Editing an antibody Fv against LytR

The target was the HTH LytTR-type domain of sensory transduction protein LytR from Staphylococcus saprophyticus subsp. saprophyticus.

Target sequence (residues cited without a prefix): LPIEVNERIHIINLDDIIAVSVNNGITTINTTLDDFETSEPLSHYEKKIETQNFMRIHRATLINKSHIQTIEHWFNYTYQLTMTNQLRFQVSRSYMKTFKQMMGL

Starting Fv (heavy chain H: and light chain L:, each numbered sequentially): VH: EVQLVQSGAEVKKPGSSVKVSCKASGGTLRDYFISWVRQAPGQGLEWMGGIVLILGTTNYAQKFQGRVTITADESTSTAYMELSSLRSEDTAVYYCARYPLRGSGDGGGSWGQGTLVTVSS VL: NFMLTQPHSVSESPGKTVTISCTRSSGGDYELVVYWYQQRPGSAPTTVIYRNDKRPSGVPDRFSGSIDSSSNSASLTISGLKTEDEADYYCQSVEDDPFFMVFGGGTKLTVL

This is the structural model for those sequences.
């Protein structure tokens, strides 16, 4: 995955990407080595990451399922995920059905 | 048996601000959704906004966006709601409510006793 | 973006059963999850049903909740009505993308 930051293009292996999330118009790409902040929307990276290992879990969050460490029950029949880098993400209710199918839950 | 204890009633002038506190005695705020709800005389319950500390997020109802600020202090287990630019229609009882997030949210929400805020000239 | 609609009032005699409806104005792509609160005059609300059909400790088993996905609605049912059940009842949903709450308009229950 090419990621452009400050006129540099970083080439990151998909297996090293943990999550892609958006907050206040800033997209953060969490990797095993470093984190990157870009101005591209989540959909830009979702299109470039065409693999079965990534799934949308929230309108603002795309995760790599290979990096899910734990899943715990959360309020209103949802889940909270802890990733291999210890970041936590909520699976929102609108994504729960698809998430459970993909994880065999 | 955790109780939510709110600050006392206040009388305010139009254009001023009010800050209501909500203390969770014997508990933590971190694993809870803390919500602020108001009720004008003879009216229903109206959500103002809330804070989820474990997610680091605060959200406000559109009607109050720009006038309300919700914060929390984990060290004192106290949440705060500040409403600015007060008008007479802001006269209401203000409630805090706490909802458990872990374990599927068992037990439902618990409510504070309410804080009457009267806005008059 | 949705509303929860409740009847303004319902009434019934002691010992009888009443049902209070709560209808979501438009369906999301996910099931409705509703909480029910009882509020007596001059008092804070108290939870009588959480997550559709669960009772907190101390709430009598004559209070029950249900959902009907086909009508996009929830119901609070109170059997064996007592005069002490006279109160306002609110349904409420909690949403999580983004995080917010929606309250129904409330239903005044009168026990005649």
């Amino acid at each position: 995955l090419p990621i452009e930051v400050n006129e540099r293009i970083h080439i990151i292996n998909l297996d090293d990407i943990i999550a892609v999330s958006v907050n206040n118009g800033i997209t953060t790409i969490n990797t095993t080595l470093d984190d990157f902040e870009t101005s591209e929307p989540l959909s830009h990276y979702e299109k470039k990451i065409e693999t079965q290992n990534f799934m949308r879990i929230h309108r603002a969050t795309l995760i790599n399922k290979s990096h899910i460490q734990t899943i715990e029950h959360w309020f209103n029949y949802t889940y909270q995920l802890t990733m291999t880098n210890q970041l936590r993400f909520q699976v929102s209710r609108s994504y729960m059905k698809t998430f459970k199918q993909m994880m065999g839950l | 048996e955790v109780q939510l204890v709110q600050s006392g009633a206040e009388v305010k002038k139009p254009g001023s601000s009010v800050k209501v506190s909500c203390k969770a005695s014997g508990g933590t705020l971190r694993d809870y959704f803390i919500s602020w709800v108001r009720q004008a005389p003879g009216q229903g319950l109206e959500w103002m906004g809330g804070i989820v500390l474990i997610l680091g997020t605060t959200n406000y109802a559109q009607k109050f966006q720009g006038r309300v600020t919700i914060t929390a202090d984990e060290s004192t287990s106290t949440a705060y709601m500040e409403l600015s630019s007060l008008r007479s229609e802001d006269t209401a009882v203000y409630y805090c409510a706490r909802y458990p997030l872990r374990g599927s949210g068992d037990g439902g929400g618990s409510w504070g006793q309410g804080t009457l805020v009267t806005v008059s000239s | 973006n949705f509303m929860l609609t409740q009847p303004h009032s319902v009434s019934e005699s002691p010992g009888k059963t009443v049902t209070i409806s709560c209808t979501r104005s438009s369906g999301g792509d996910y099931e409705l999850v509703v909480y029910w609160y009882q509020q007596r005059p001059g008092s804070a609300p108290t939870t009588v049903i959480y997550r559709n059909d669960k009772r907190p400790s101390g709430v009598p088993d004559r209070f029950s909740g249900s959902i009907d996905s086909s009508s996009n609605s929830a119901s609070l049912t109170i059997s064996g009505l007592k005069t002490e059940d006279e109160a306002d009842y609110y349904c409420q949903s909690v949403e999580d993308d983004p995080f917010f709450m929606v309250f129904g308009g409330g239903t005044k229950l009168t026990v005649l």

All structures and effects on binding were computed predictions, not measurements.

Variant 1. H:G103E, L:Y30W and L:V33I were made in the starting Fv, the first working design. H:G103 had grazed H73, L:Y30 had rested against R93 and S94, and L:V33 against N76, Y77 and R93. The edited sequence was predicted to bind about as tightly, and was not kept. The glutamate lay against H73, the tryptophan touched only S94, and the isoleucine retained the valine's partners. Gains and losses may have cancelled.

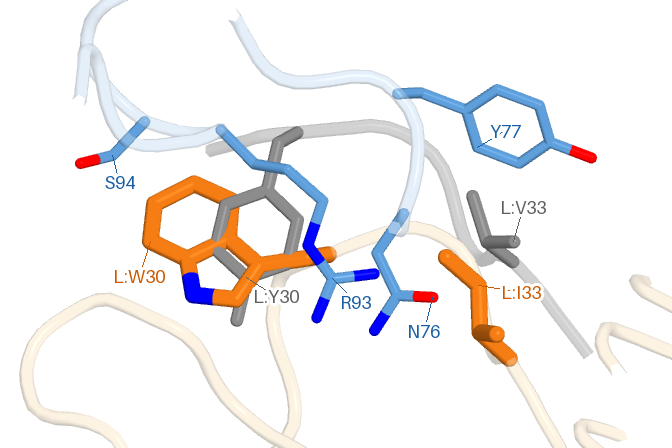
L:V33I and L:Y30W with N76, Y77, R93 and S94, showing old side chains in gray, new ones in orange and target residues in blue. Throughout, dashed lines are the polar contacts of just the one model drawn; the text goes by what most predictions agree on, which may be fewer bonds.

Variant 2. L:Y30F removed the hydroxyl from a CDR-L1 ring lying against the helical residues R93 and S94. Predicted affinity turned out slightly higher, and this became the working design. The phenylalanine kept both contacts, suggesting that they did not need the hydroxyl. Elsewhere H:D31 gained a salt bridge to R88 and L:Y35 lost its hydrogen bond to N76, so the source of the small gain was unclear.

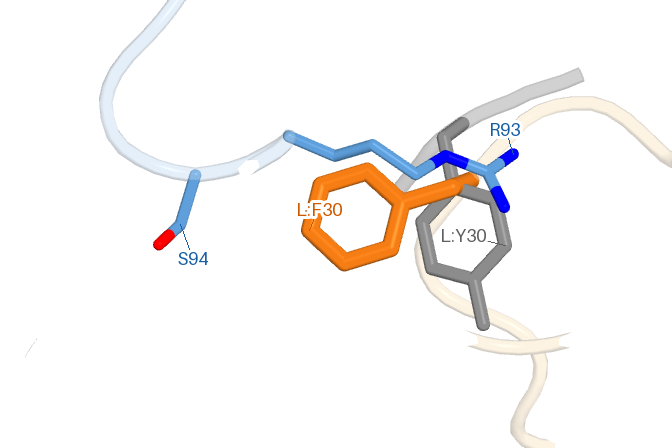
L:Y30F with R93 and S94, the old binder laid onto the new pose.

Variant 3. H:I54N put a polar amide in CDR-H2, where isoleucine had leaned on W74. The edit weakened predicted binding and was dropped. The asparagine only brushed R88, and neighbouring H:L55 also left W74. The broad indole ring probably favored a nonpolar partner.

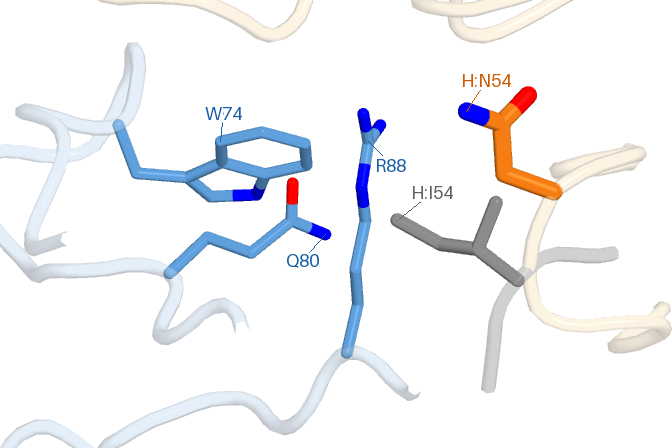
H:I54N with W74, Q80 and R88.

Variant 4. H:G56Q, L:V94Y and L:D97E came together. H:G56 had grazed N23, and L:V94 had touched F75. L:D97 had lain against H58, R59 and S92, with a salt bridge to R59 and hydrogen bonds to R59 and S92. Modelled recognition of the target was poorer than in the working design, which stayed. The Fv could not be placed reliably, so no new contacts could be read and no single edit blamed.

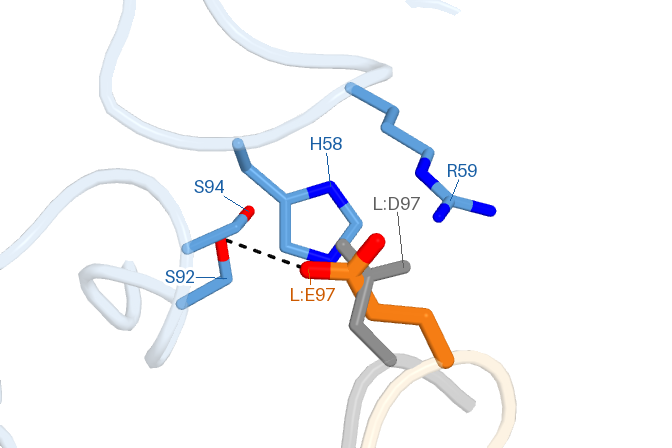
L:D97E with H58, R59, S92 and S94.

Variant 5. H:G103E and L:E95G were combined with the reversion L:F30Y. H:G103 had shared a backbone hydrogen bond with H73, L:E95 had formed a salt bridge with R93, and L:F30 had touched R93 and S94. This sequence was predicted to bind more tightly and became the working design. H:E103 met Y77 and hydrogen-bonded to its backbone, L:G95 made a backbone hydrogen bond to R93, and L:Y30 kept the ring's contacts. H:F33 and H:Y99 closed on F75. Glycine's flexibility may have let CDR-L3 settle, but no edit was isolated.

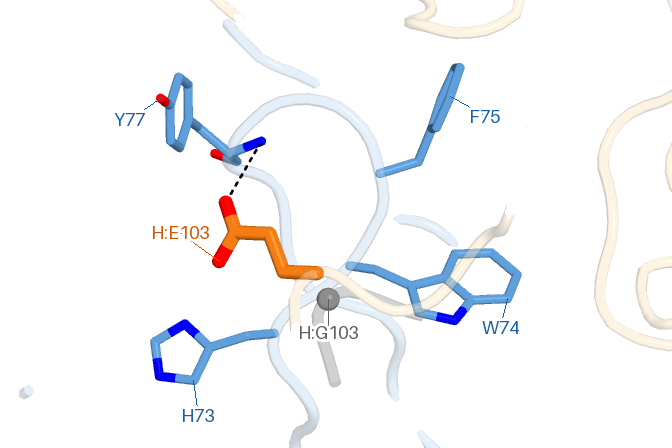
H:G103E with H73, W74, F75 and Y77.

Variant 6. L:K54L replaced a CDR-L2 lysine that had hydrogen-bonded to Y77. Computed affinity turned out essentially unchanged, and the lysine stayed. The leucine found no lasting contact, so the lost bond had probably contributed little, as is common where water can substitute.

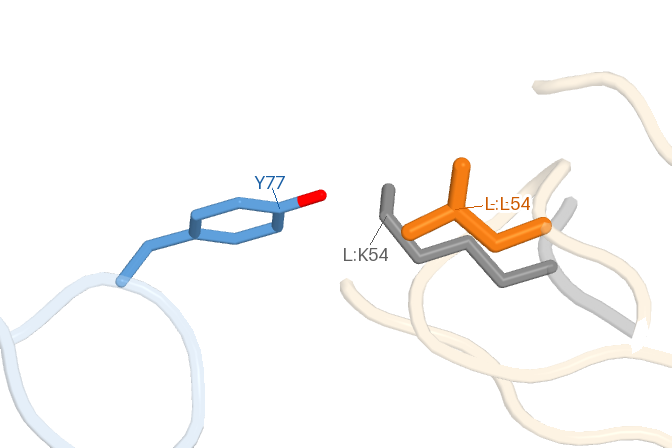
L:K54L with Y77.

Variant 7. H:P100M, L:V33I and L:R51N were applied together. H:P100 had skimmed F75, L:V33 had touched N76, Y77 and R93, and L:R51 had lain against Y77. The edits slightly strengthened predicted binding and were carried forward. Each new residue kept the same partners, while H:V52 reached W74 and L:P98 gained a backbone hydrogen bond to N76. A subtly closer fit was plausible, though this variant could not apportion the credit.

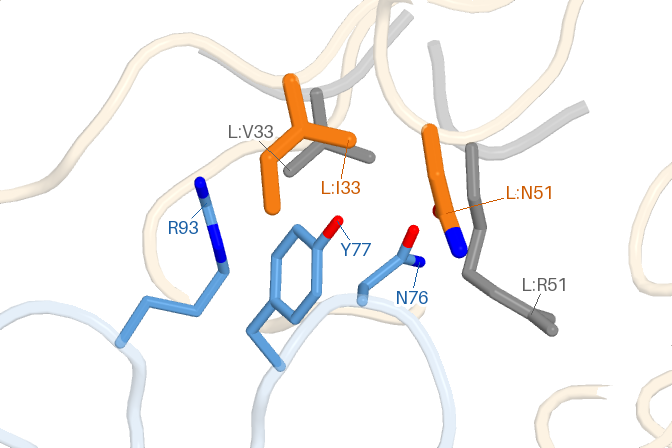
L:V33I and L:R51N with N76, Y77 and R93.

Variant 8. H:R102W, L:Y30W and L:E31W placed tryptophans in CDR-H3 and CDR-L1. H:R102 had formed a salt bridge with E72 while near the like-charged R88. L:Y30 had touched R93 and S94, and L:E31 had made a backbone hydrogen bond to R93. Predicted recognition was poorer than in the working design, and the edits were dropped. H:W102 lay against E72, W74 and Q80, and L:W30 against R93. L:W31 kept the backbone bond and touched Y77, R93 and M96. The added bulk perhaps failed to repay the lost salt bridge and the separation of H:L101 from the F75 side chain.

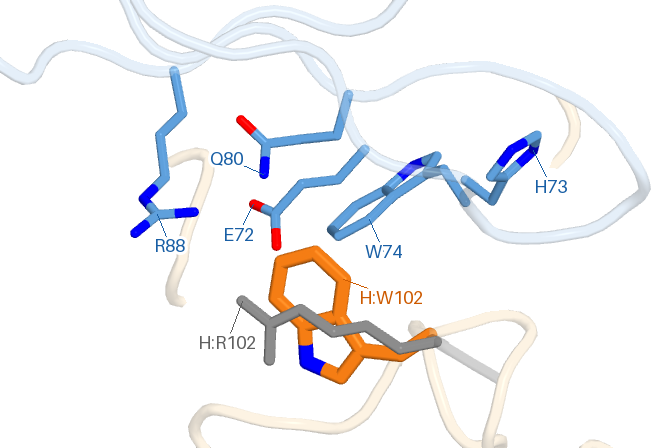
H:R102W with E72, H73, W74, Q80 and R88.

Variant 9. H:G108S altered a CDR-H3 glycine with no consistent target contact. The sequence was predicted to bind with much the same tightness and was not adopted. The serine also stayed off the target, which probably explained the indifference, although H:E103 gained contacts with H73 and Y77.

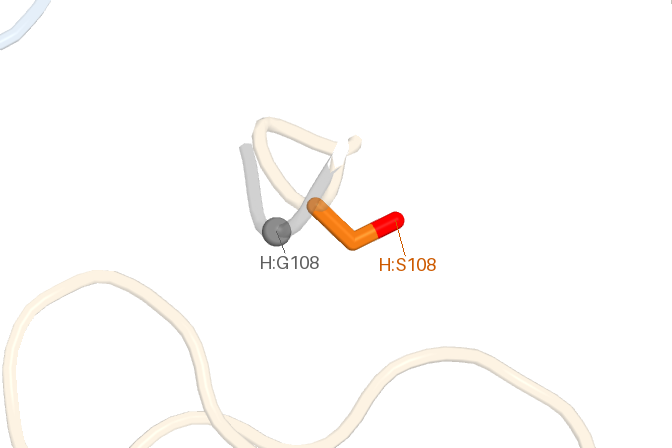
H:G108S, with no target residue near enough to draw.

Variant 10. L:D29N neutralized a CDR-L1 aspartate at the fringe of R93 and S94. Predicted affinity came out about the same, and the working design stood. The asparagine made equally faint contact, suggesting that charge mattered little at this edge.

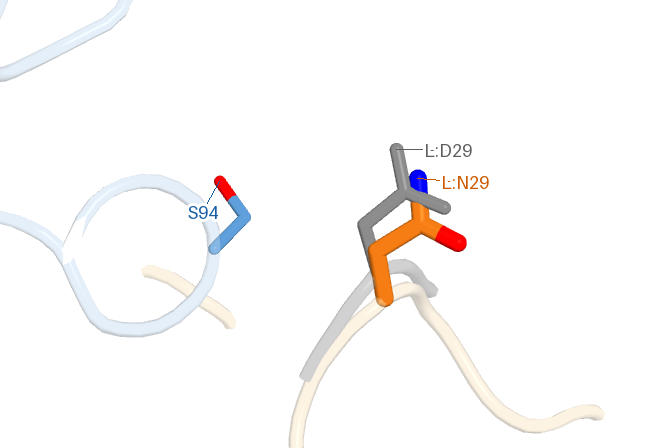
L:D29N with S94.

Variant 11. H:L101Y enlarged a CDR-H3 leucine that had nestled against W74 and F75 and shared a backbone hydrogen bond with F75. The edit greatly weakened predicted binding and was dropped. No dependable arrangement of the complex emerged. One possibility was that the longer, rigid ring could not fit while the two backbones stayed paired.

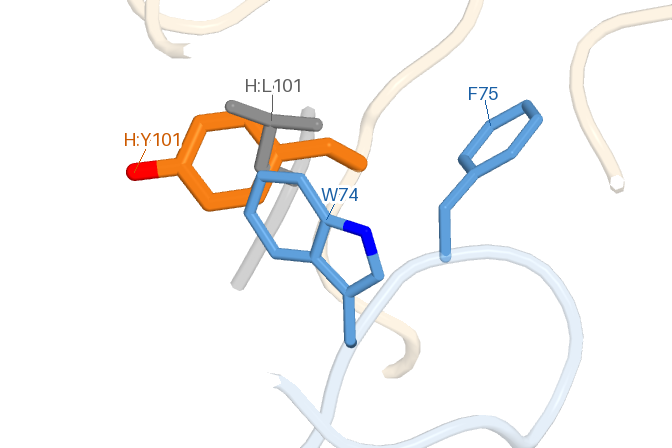
H:L101Y with W74 and F75.

Variant 12. L:M101R put a positive charge in CDR-L3, where methionine had made no stable target contact. Modelled recognition improved, and this became the working design. The arginine only grazed F75 and N76. Elsewhere H:L55 reached F89, H:E103 met H73, and H:R102 lay against E72 and was no longer near R88. The benefit may therefore have been indirect, through the seating of the heavy-chain loops.

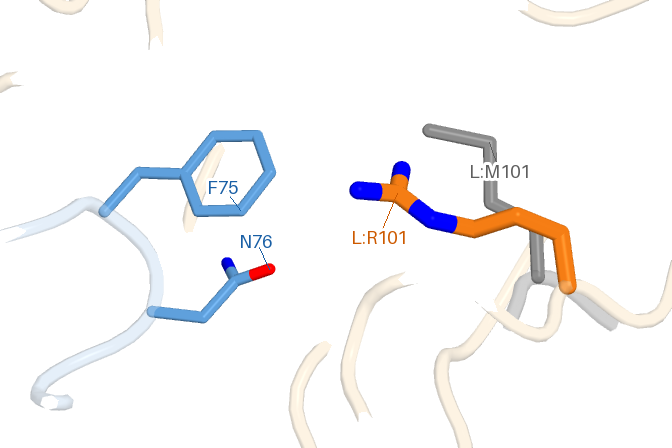
L:M101R with F75 and N76.

Variant 13. L:V94Y, now on its own, replaced a CDR-L3 valine that had made a backbone hydrogen bond to R93. The sequence was predicted to bind far more loosely and was set aside. The tyrosine kept that bond, touched N76 and R93, and hydrogen-bonded to N76. However, H:F33 and H:Y99 lost F75, and H:V52 lost W74. The large ring probably gained its local contacts at the expense of the heavy chain's fit.

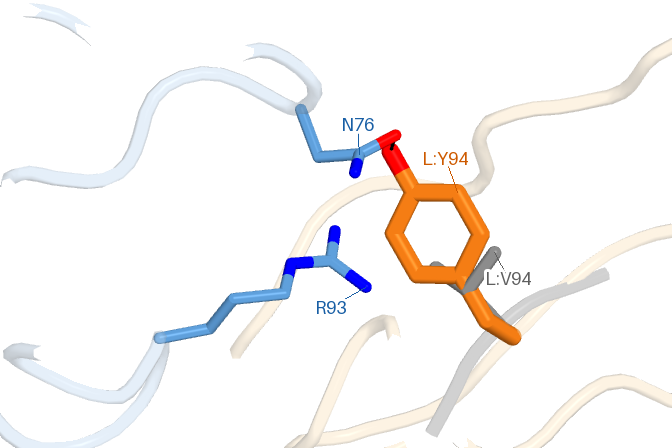
L:V94Y with N76 and R93.

Variant 14. L:R101L exchanged the arginine bordering F75 and N76 for a shorter, nonpolar residue. Computed affinity turned out far lower, so the arginine stayed. The leucine held no lasting contact, H:V52 left W74, H:L55 left R88 and F89, and H:R102 again approached R88. Together with variant 12, this suggested that arginine supported the surrounding interface in a way neither nonpolar residue could.

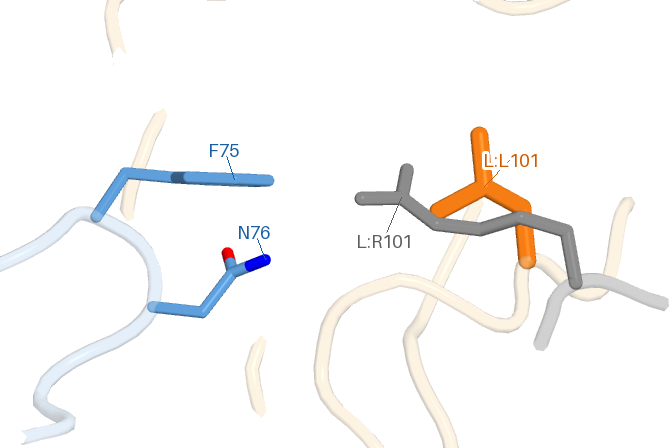
L:R101L with F75 and N76.

Variant 15. L:D96I replaced a CDR-L3 aspartate that had hydrogen-bonded to S92, S94 and the backbone of R93 and S94. The edit sharply weakened predicted binding and was dropped. The isoleucine merely rested on S94, with those bonds gone. The carboxylate had probably capped the start of the target helix, which a hydrocarbon side chain cannot do.

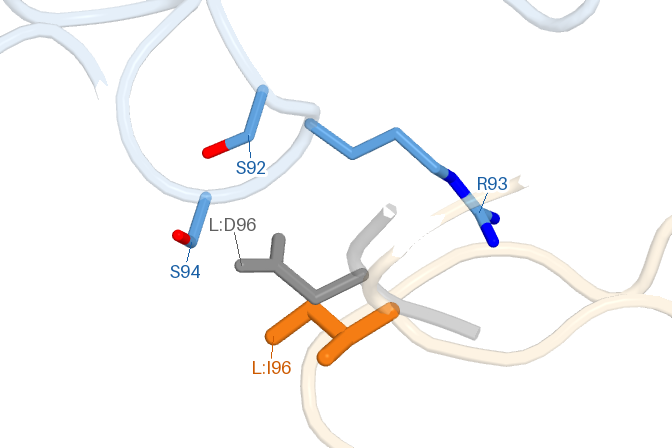
L:D96I with S92, R93 and S94.

Variant 16. L:D96Q put a longer, neutral amide in place of the same aspartate, the partner of S92, R93 and S94. Predicted recognition was far poorer than in the working design, which was retained. The glutamine touched and hydrogen-bonded to S94 alone. Polarity was apparently insufficient, and the site seemed to need aspartate's short reach, its charge, or both.

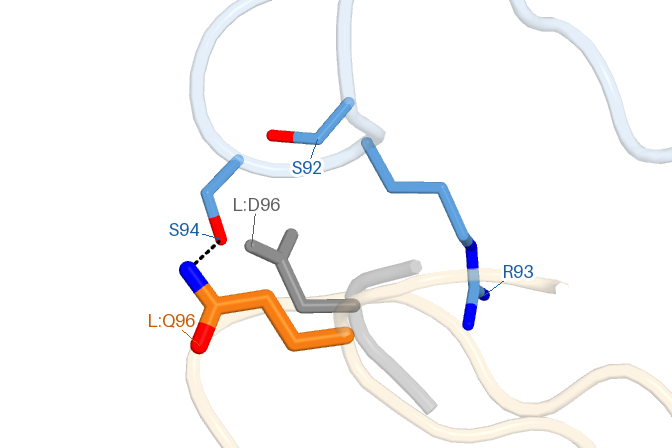
L:D96Q with S92, R93 and S94.

Variant 17. L:I33V restored the starting residue where isoleucine had touched N76, Y77 and R93. The sequence was predicted to bind more loosely, and the isoleucine stayed. The valine kept the same partners, but H:L55 lost F89, H:E103 lost W74, and H:R102 fitted less closely against E72. Isoleucine's extra carbon probably improved the fit in this background, although the combination in variant 1 had shown no net benefit.

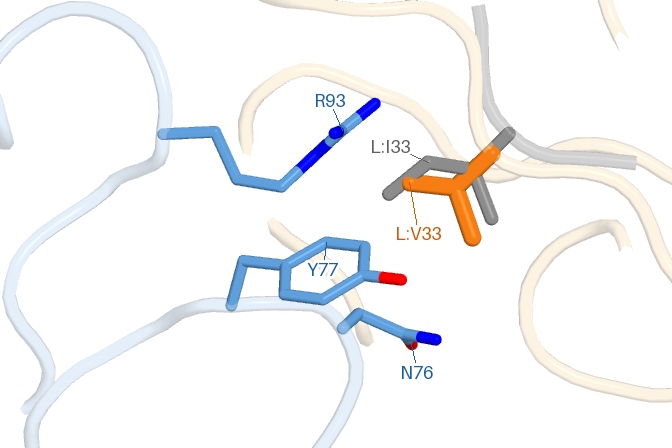
L:I33V with N76, Y77 and R93.

The best design overall was variant 12, carrying H:P100M, H:G103E, L:V33I, L:R51N, L:E95G and L:M101R. It was predicted to bind far better than the starting Fv, with moderate confidence in the modelled interface.

Final sequence: VH: EVQLVQSGAEVKKPGSSVKVSCKASGGTLRDYFISWVRQAPGQGLEWMGGIVLILGTTNYAQKFQGRVTITADESTSTAYMELSSLRSEDTAVYYCARYMLRESGDGGGSWGQGTLVTVSS VL: NFMLTQPHSVSESPGKTVTISCTRSSGGDYELIVYWYQQRPGSAPTTVIYNNDKRPSGVPDRFSGSIDSSSNSASLTISGLKTEDEADYYCQSVGDDPFFRVFGGGTKLTVL

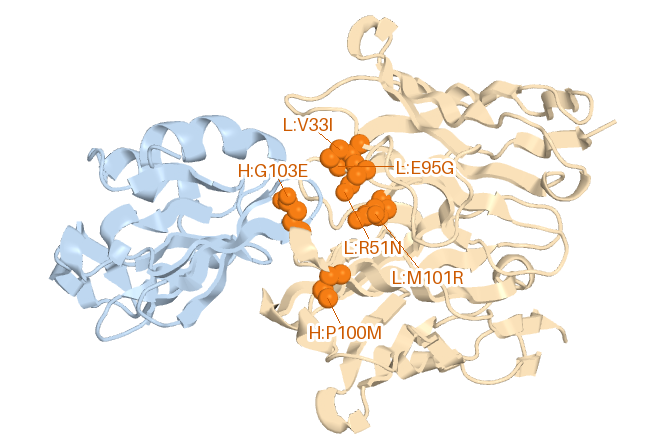
The whole final complex, with the target pale blue, the binder pale orange and side chains that differ from the start as orange spheres.

The predictions favored a nonpolar cradle for W74 and F75, with aliphatic side chains at H:I54 and H:L101, joined in the model by H:F33, H:V52, H:L55, H:Y99, L:P98 and L:F99. Alongside it, H:L101 and H:E103 paired with the backbone of the target strand, and H:R102 supplied a positive charge opposite E72. At S92 to S94 the predictions strongly favored the short carboxylate of L:D96. They also preferred isoleucine at L:33, a compact residue at L:94 and arginine at L:101, despite that arginine's faint direct contact.

They disfavored a polar amide at H:54, tyrosine at H:101 or L:94, leucine at L:101, either replacement of L:D96, and the combined tryptophans at H:102, L:30 and L:31. Bulky side chains that made new contacts while loosening the heavy chain's hold on W74 and F75 were predicted to lose more than they gained.